Designing a nanobody against an SMa0974 family regulator

A tyrosine on a helix is the landmark of this site on the SMa0974 family conjugal transfer regulator from Mesorhizobium. Beside it runs another helix, rich in small and nonpolar side chains. The binder is a nanobody of 119 residues.

Target sequence: MSKYAAEALVTTPDAGRVRERVCARSREYCNHIAVIGTDTLLQIAEGSATLRPTDEGLRFRVEAMSLVTFYAIRTLVQGSLSATDVAFGESVEWRPVEGGSEDDLTSGGEAKFRGDLNL

Starting nanobody: QVQLVESGGGLVQAGGSLRLSCAASGSISGAMFSGWYRQAPGKQRELVAAINRNGLIEYADSVKGRFTISRDNAKNTVYLQMNSLKPGDTAVYYCNLLFRGRGGSIDYWGQGTQVTVSS

A model of the two together, with the target as the first chain:
Amino acid sequence: MSKYAAEALVTTPDAGRVRERVCARSREYCNHIAVIGTDTLLQIAEGSATLRPTDEGLRFRVEAMSLVTFYAIRTLVQGSLSATDVAFGESVEWRPVEGGSEDDLTSGGEAKFRGDLNL
Amino acid sequence: QVQLVESGGGLVQAGGSLRLSCAASGSISGAMFSGWYRQAPGKQRELVAAINRNGLIEYADSVKGRFTISRDNAKNTVYLQMNSLKPGDTAVYYCNLLFRGRGGSIDYWGQGTQVTVSS
Repeated sequence: MSKYAAEALVTTPDAGRVRERVCARSREYCNHIAVIGTDTLLQIAEGSATLRPTDEGLRFRVEAMSLVTFYAIRTLVQGSLSATDVAFGESVEWRPVEGGSEDDLTSGGEAKFRGDLNL
Repeated sequence: QVQLVESGGGLVQAGGSLRLSCAASGSISGAMFSGWYRQAPGKQRELVAAINRNGLIEYADSVKGRFTISRDNAKNTVYLQMNSLKPGDTAVYYCNLLFRGRGGSIDYWGQGTQVTVSS
């Protein structure tokens, strides 16, 4: 379970192209890149970025156990986006989430006890 | 092992400037991520500024436009130029270098340097 997690949605009609560019720019930092269903998982240091195409665009989820790794991954993703659409991609809005996969969390009670999420 | 030594902290009046230096005992050119963090009494440590190996930079919103991170790989030193200082910038400032390690990452912290901004 990750200690730090955040999500962002980048609105774009071409989520696939944005995903490919982020992956290309991130490759040298990745331990592993995997495709799991429609998701692309970038494993970076001890953390990860998950890229999910949606009808609205491309959803990012960044997770890590350490503060340093968490911000390292956020900086990489945001910088890769700025290089693709500088005029429109400058303000990625990261929203904090509770650690770990929100889709797999079993109880809000455990999440409450982890409510010291840092950003 | 890499050892990090911060310097340049001190007492300064609001509106003043300080330049922090983080001298590394080894090469910093391979660091995936170089950053400055700060911790005020009773608060959690937070990102101030970070720069990756490719020159991509992130700042905390509270310091944008006032602080500048840079690095000098030849001198194995990371800098933080702090202008227009406010009392809210009072904290211990820590340098961190993050390297790719076997199966993950390894990071190094300095011992910190105190910055105190008087009103």

All structures and binding outcomes here are computational estimates, and none has been measured. Residues are numbered sequentially along each chain, without an antibody numbering scheme.

At the start, the nanobody's CDR1 and CDR2 loops meet target Tyr29 and the helix running from Leu67 to Ala83, while CDR3 and the framework gather around target Val68. Each round mutates the template, meaning the best design so far, and is compared with it. Mutations are always in the nanobody.

Round 1. F33A makes computed binding go down sharply. Phe33, in CDR1, lies against target Ala72 and Thr75, and with alanine there the complex cannot be modelled reliably. Small helical side chains leave room for a broad ring, which a methyl group probably cannot replace.

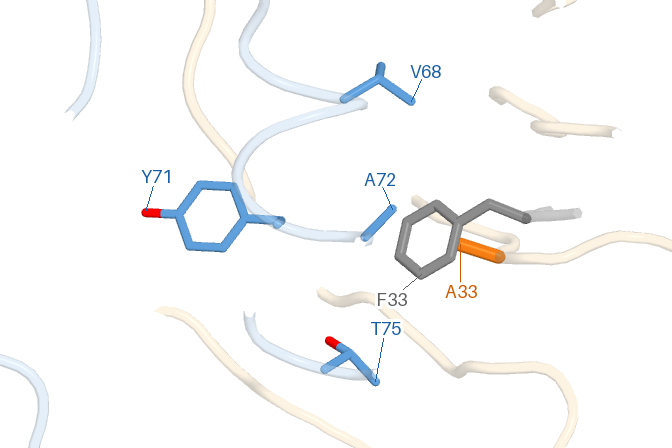
F33A near target Val68, Tyr71, Ala72 and Thr75, with the old side chain in gray, the new one in orange and target residues in blue. Dashes in these pictures mark polar contacts in a single prediction; only those that persist from model to model count as bonds in the text.

Round 2. N54Y is disfavored by the calculation. Asn54, in CDR2, hydrogen bonds to target Tyr29. The variant has no dependable placement on the target, so one can only infer that a bulky ring suits this spot less well than a compact amide.

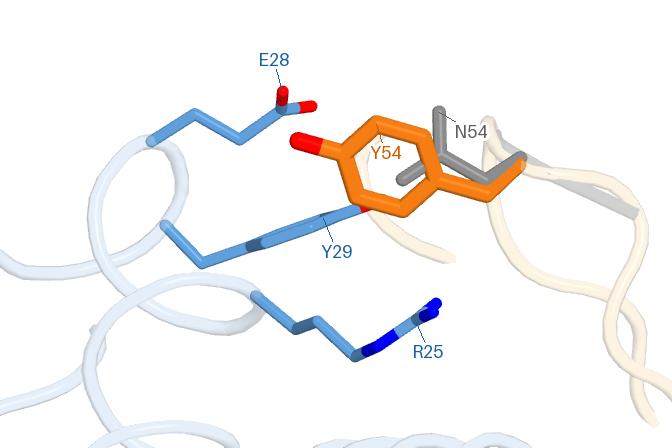
N54Y laid onto the template's pose, near target Arg25, Glu28 and Tyr29.

Round 3. N54V/S105R/D107Q gives a much poorer predicted binder. Valine cannot make the side-chain hydrogen bond of Asn54. In CDR3, a long arginine replaces the serine beside target Ala45, and a residue that grazes target Val68 loses its charge. The binding geometry becomes uncertain, and no single mutation can be blamed.

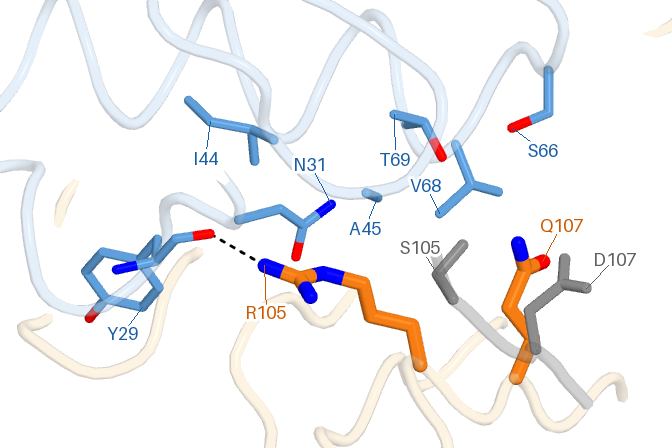
S105R and D107Q, with target Asn31, Ala45 and Val68 among the residues drawn.

Round 4. M32A is predicted to destabilize the complex severely. Met32, in CDR1, rests against target Tyr29, whereas the alanine variant finds no convincing fit. The tyrosine ring apparently needs a sizeable nonpolar partner. The starting design is still the template.

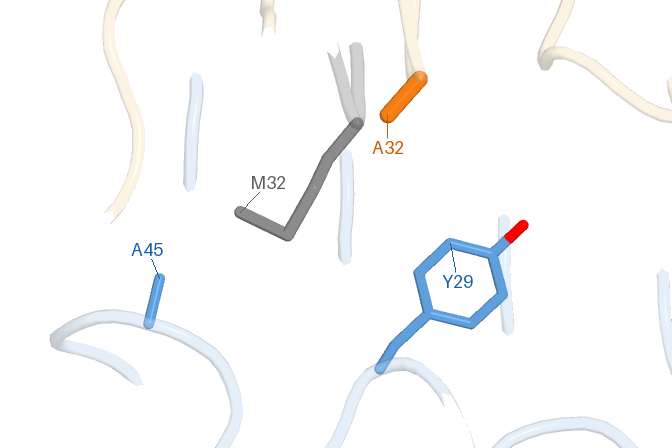
M32A near target Tyr29 and Ala45.

Round 5. M32F/L56F/S105T is strongly favored by the calculation. Phe32 keeps the contact with target Tyr29, and Thr105 the one with target Ala45. In CDR2, Leu56 meets only target Gly79, but Phe56 spreads across Leu76, Gly79, Ser80 and Ala83. Glycine leaves a hollow on a helix that a flat ring can cover. This is a plausible source of the gain, although the mutations are not tested separately. All three enter the template.

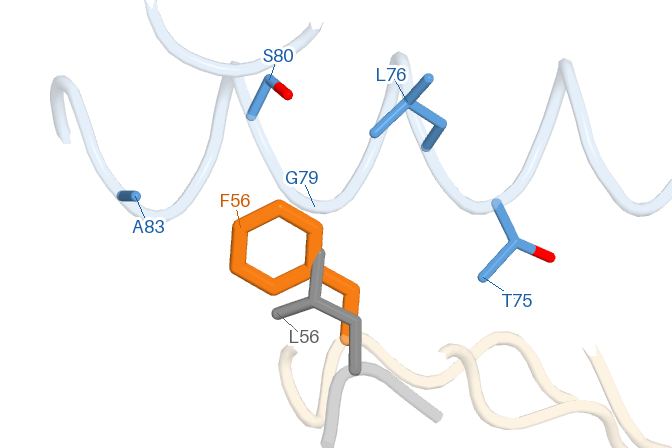
L56F near target Thr75, Leu76, Gly79, Ser80 and Ala83.

Round 6. With F33V, computed binding goes down. In the new template, Phe33 spans target Val68, Tyr71, Ala72 and Thr75. Valine reaches just Ala72 and Leu76, and nanobody Leu98 loses touch with target Val68. Phe56 picks up target Ser82, evidently without compensating. Being nonpolar seems insufficient at position 33 without the reach of the ring.

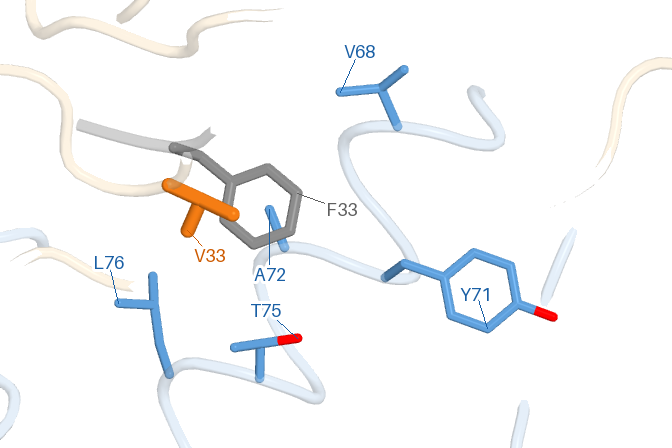
F33V near target Val68, Tyr71, Ala72, Thr75 and Leu76.

Round 7. F32Y/F33V/N96L is heavily disfavored by the calculation. It adds a hydroxyl beside target Tyr29, shortens residue 33 and replaces the CDR3 asparagine next to target Val68. No trustworthy arrangement emerges. F33V is unfavorable alone, and the shares of the other two mutations are unknown.

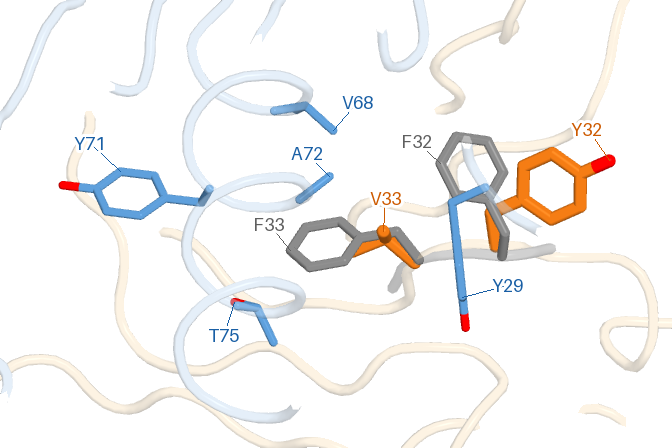
F33V and F32Y laid onto the template's pose, near target Tyr29, Tyr71, Ala72 and Thr75.

Round 8. F33E produces a far poorer predicted binder. The model no longer settles on how the proteins meet. Glutamate removes the ring and would bring a charge against the largely nonpolar patch around target Val68 and Ala72, where shedding its water is probably costly.

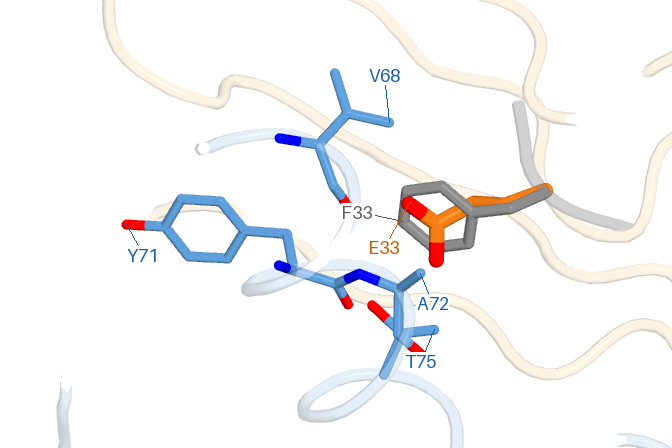
F33E laid onto the template's pose, near target Val68, Tyr71, Ala72 and Thr75.

Round 9. N52L leaves computed binding about the same. This CDR2 residue trades a hydrogen bond to target Tyr29 for nonpolar contact with target Thr75 and Leu76, while nanobody Arg53 loses its salt bridge to target Glu28. The gains and losses appear to cancel, and the template keeps Asn52.

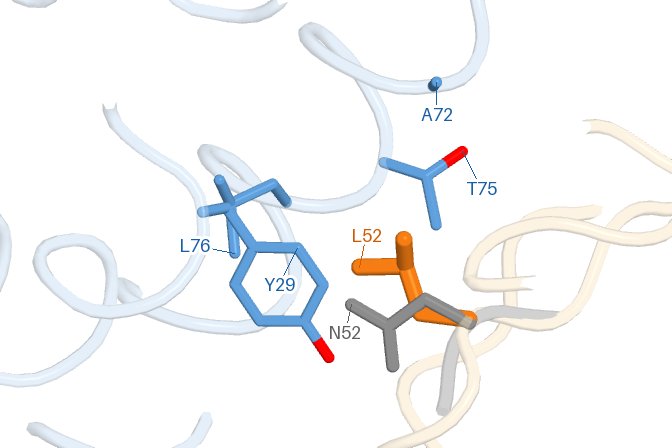
N52L near target Tyr29, Ala72, Thr75 and Leu76.

Round 10. F32W/F33L/L98F is predicted to destabilize the complex greatly. The side chains facing target Tyr29 and Val68, at positions 32 and 98, both grow, while position 33 loses its ring. The variant cannot be placed with confidence. Crowding or lost helix coverage could each be responsible, even though all the replacements are hydrophobic.

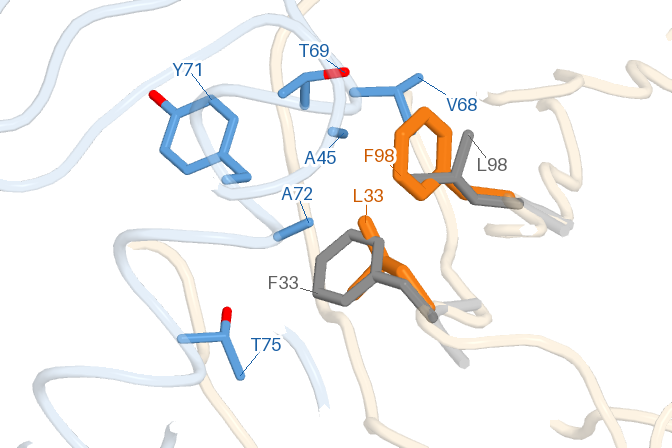
F33L and L98F laid onto the template's pose, near target Ala45, Val68, Tyr71, Ala72 and Thr75.

Round 11. Computed binding falls with F32M/N52E/N54D. Met32 still touches target Tyr29, but residues 52 and 54 give up their hydrogen bonds to it. Glu52 instead meets target Thr75, Asp54 forms a salt bridge with target Arg25, and nanobody Arg53 now bonds to Tyr29. These new interactions apparently do not repay the combined losses.

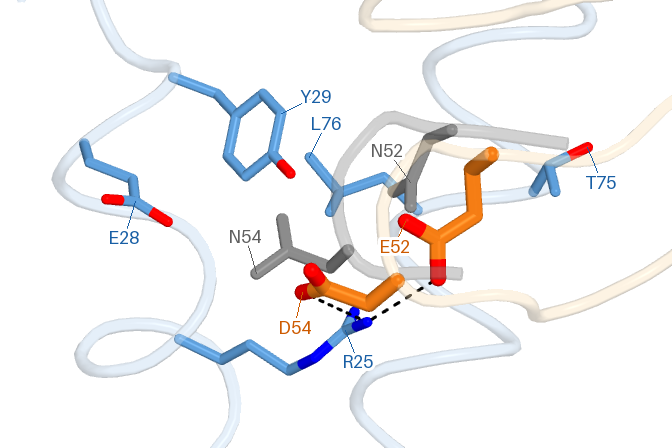
N52E and N54D near target Arg25, Glu28, Tyr29, Thr75 and Leu76.

Round 12. N52Y yields a better predicted binder. Where asparagine offers a hydrogen bond to target Tyr29, tyrosine lies against Tyr29, Ala72, Thr75 and Leu76 and hydrogen bonds to the backbone of Ala72. It thus links both helices of the site. The pairing of a broad ring with a polar tip probably explains why it improves on asparagine when leucine does not. Tyr52 joins the template.

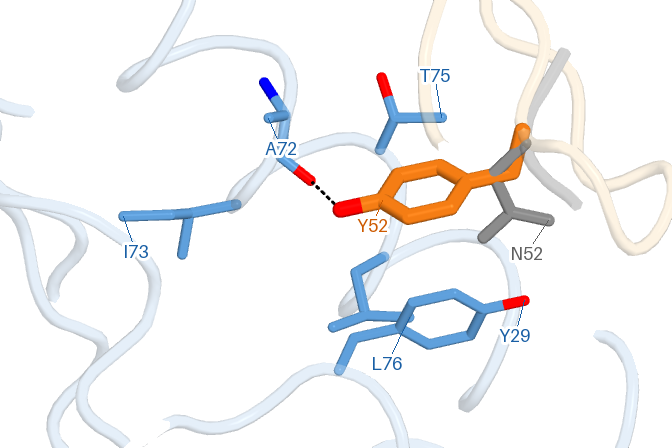
N52Y near target Tyr29, Ala72, Ile73, Thr75 and Leu76.

Round 13. F32L/Y52L/I57T sends computed binding steeply down. Leu32 still meets target Tyr29, and Thr57, in CDR2, only brushes target Thr75, as isoleucine does. Leu52 keeps target Thr75 and Leu76 but loses Tyr29 and Ala72, backbone bond included. Framework contacts from Tyr37 to target Val68 and from Arg45 to target Leu67 also disappear. Rounds 9 and 12 suggest that removing Tyr52 accounts for part of the drop.

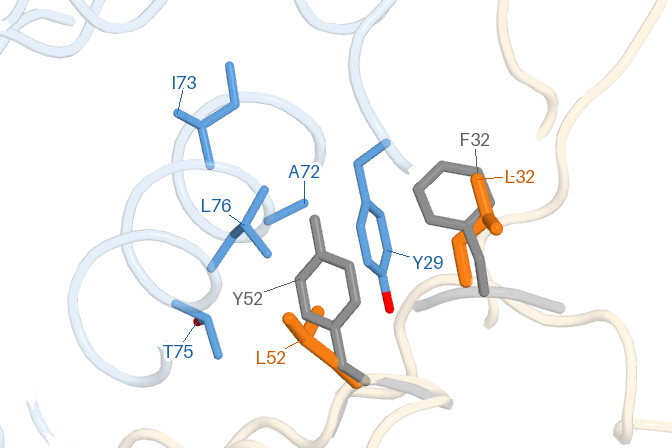
Y52L and F32L near target Tyr29, Ala72, Ile73, Thr75 and Leu76.

Round 14. The calculation strongly disfavors F33H/R53S/F56N. Arg53 by now has only a glancing contact with target Tyr29, but both phenylalanines cover stretches of the target helix. Making them smaller and polar is the likelier reason that no reliable complex is found, though the effects cannot be separated.

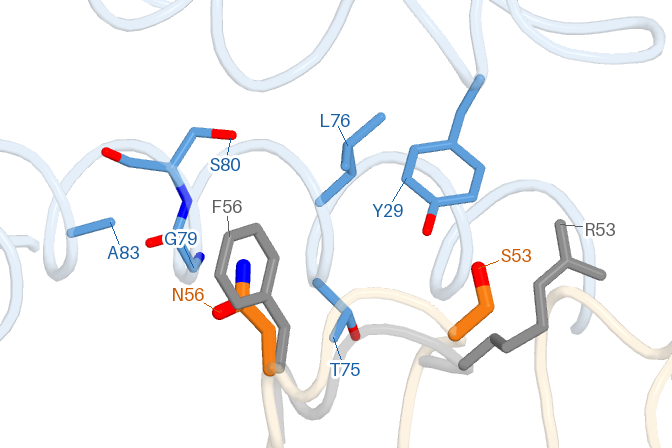
F56N and R53S laid onto the template's pose, near target Tyr29, Leu76, Gly79, Ser80 and Ala83.

Round 15. Y52H/I57M/E58D is a much poorer predicted binder. His52 retains target Tyr29, Thr75 and Leu76 but not Ala72, and Met57 makes no lasting contact. In CDR2, Glu58 forms a salt bridge with target Arg74 and hydrogen bonds to Thr75 and its backbone; the shorter Asp58 keeps only the salt bridge. The nanobody shifts, and Phe56 slides off target Leu76 toward Thr75 and Gln78. Reach may matter here as well as charge.

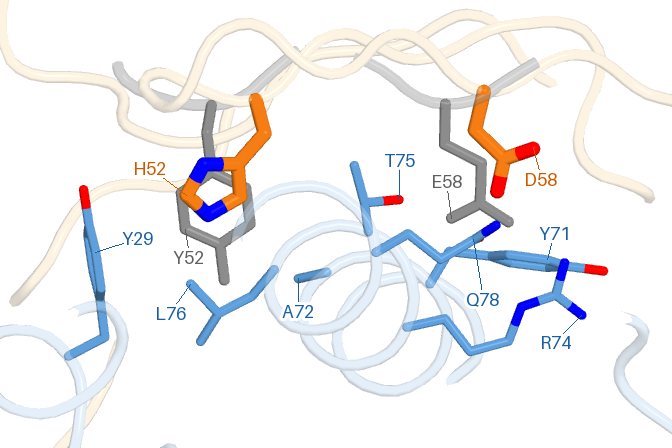
Y52H and E58D near target Tyr29, Ala72, Arg74, Thr75 and Leu76.

Round 16. S34I causes a large fall in computed binding and leaves the binding geometry unresolved. Ser34, in CDR1, has no persistent contact with the target, so contacts do not explain the result. A bulky, branched side chain might disturb the nanobody's own structure next to Phe33.

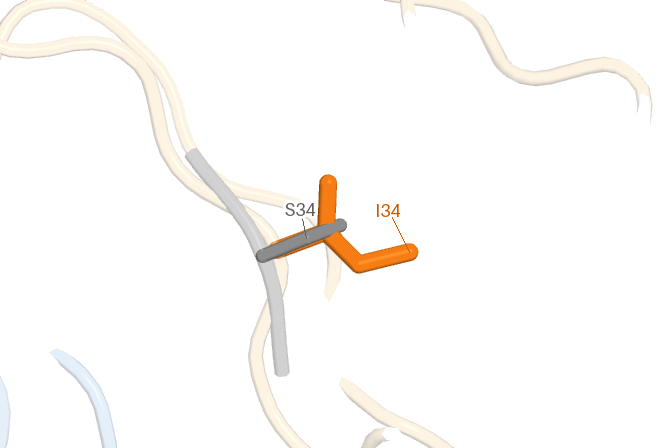
S34I laid onto the template's pose, with no target residue close enough to be drawn.

Round 17. N54I is predicted to destabilize the complex substantially. Asn54 in this template rests against target Tyr29, and isoleucine does too. However, the nanobody moves, and Glu58 loses its hydrogen bond to the backbone of target Thr75. Asparagine may help shape CDR2, which would fit the poorer results of every variant that replaces it.

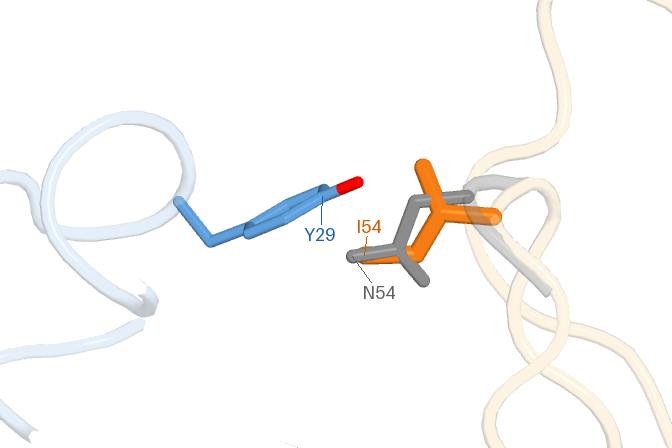
N54I beside target Tyr29.

Round 18. Y52W/I57A/E58Y is sharply disfavored by the calculation. Trp52 still contacts target Tyr29, Ala72 and Leu76, but its hydrogen bond goes to Thr75 instead of the Ala72 backbone. Ala57 has no stable contact, and Tyr58 touches target Thr75 without the glutamate's salt bridge or hydrogen bonds. As the nanobody repositions, Phe33 loses target Tyr71 and Thr75. The larger rings seem unable to make up for the lost polar anchors.

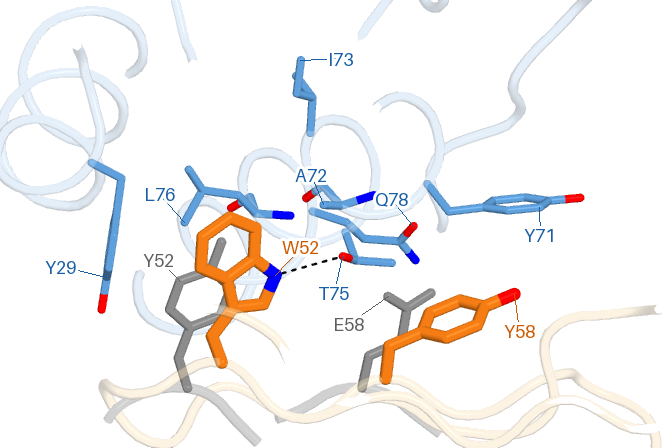
Y52W and E58Y near target Tyr29, Tyr71, Ala72, Thr75 and Leu76.

Round 19. With Y52D, computed binding drops steeply. Aspartate touches only target Thr75, giving up Tyr29, Leu76 and the bond to Ala72. The nanobody shifts, Asn54 parts from target Tyr29, and Phe56 loses target Leu76 and Ser80 while gaining Ser82. A short, charged side chain appears unable to fill the space between the helices.

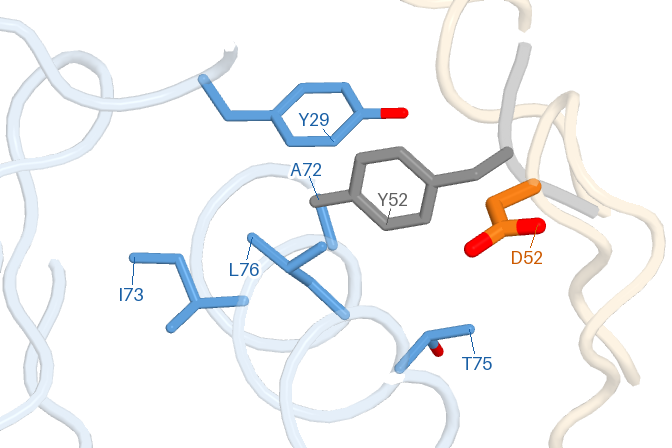
Y52D near target Tyr29, Ala72, Ile73, Thr75 and Leu76.

The best design is the template from round 12, carrying M32F/N52Y/L56F/S105T. It is a far better predicted binder than the starting nanobody, and its interface is modelled with confidence.

Final nanobody: QVQLVESGGGLVQAGGSLRLSCAASGSISGAFFSGWYRQAPGKQRELVAAIYRNGFIEYADSVKGRFTISRDNAKNTVYLQMNSLKPGDTAVYYCNLLFRGRGGTIDYWGQGTQVTVSS

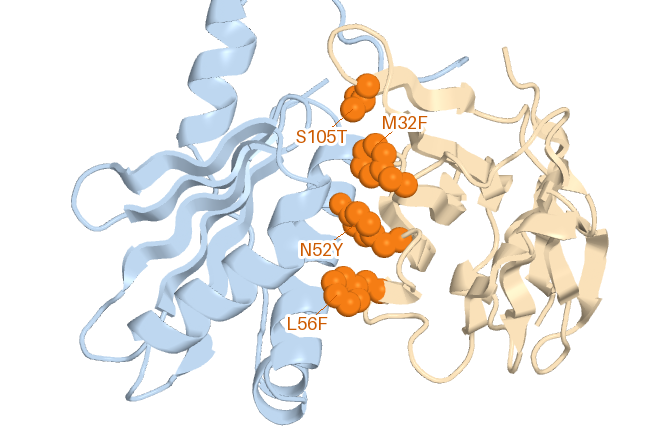
The whole final complex, with the target in pale blue, the nanobody in pale orange and side chains that differ from the start as orange spheres.

The predictions favor a nanobody that lays aromatic rings along the target helix and around Tyr29. The clearest evidence is for Phe33, covering target Val68, Tyr71, Ala72 and Thr75, and for Tyr52, linking target Tyr29 to the helix and bonding to the Ala72 backbone. Position 32 calls for a substantial nonpolar side chain against Tyr29. Phenylalanine there and at position 56, over target Gly79, is favored as part of a combination with Thr105.

Around these rings, the predictions favor keeping Asn54 beside target Tyr29 and Ser34 next to Phe33. Glu58 supplies the modelled polar anchor to target Arg74 and Thr75, although it is never changed alone. Nanobody Tyr37, Asn96, Leu98 and Trp109 complete the cover of target Val68. The calculations argue against shrinking residues 32 or 33, placing acidic side chains at 33 or 52, and adding hydrophobic bulk at 34 or 54.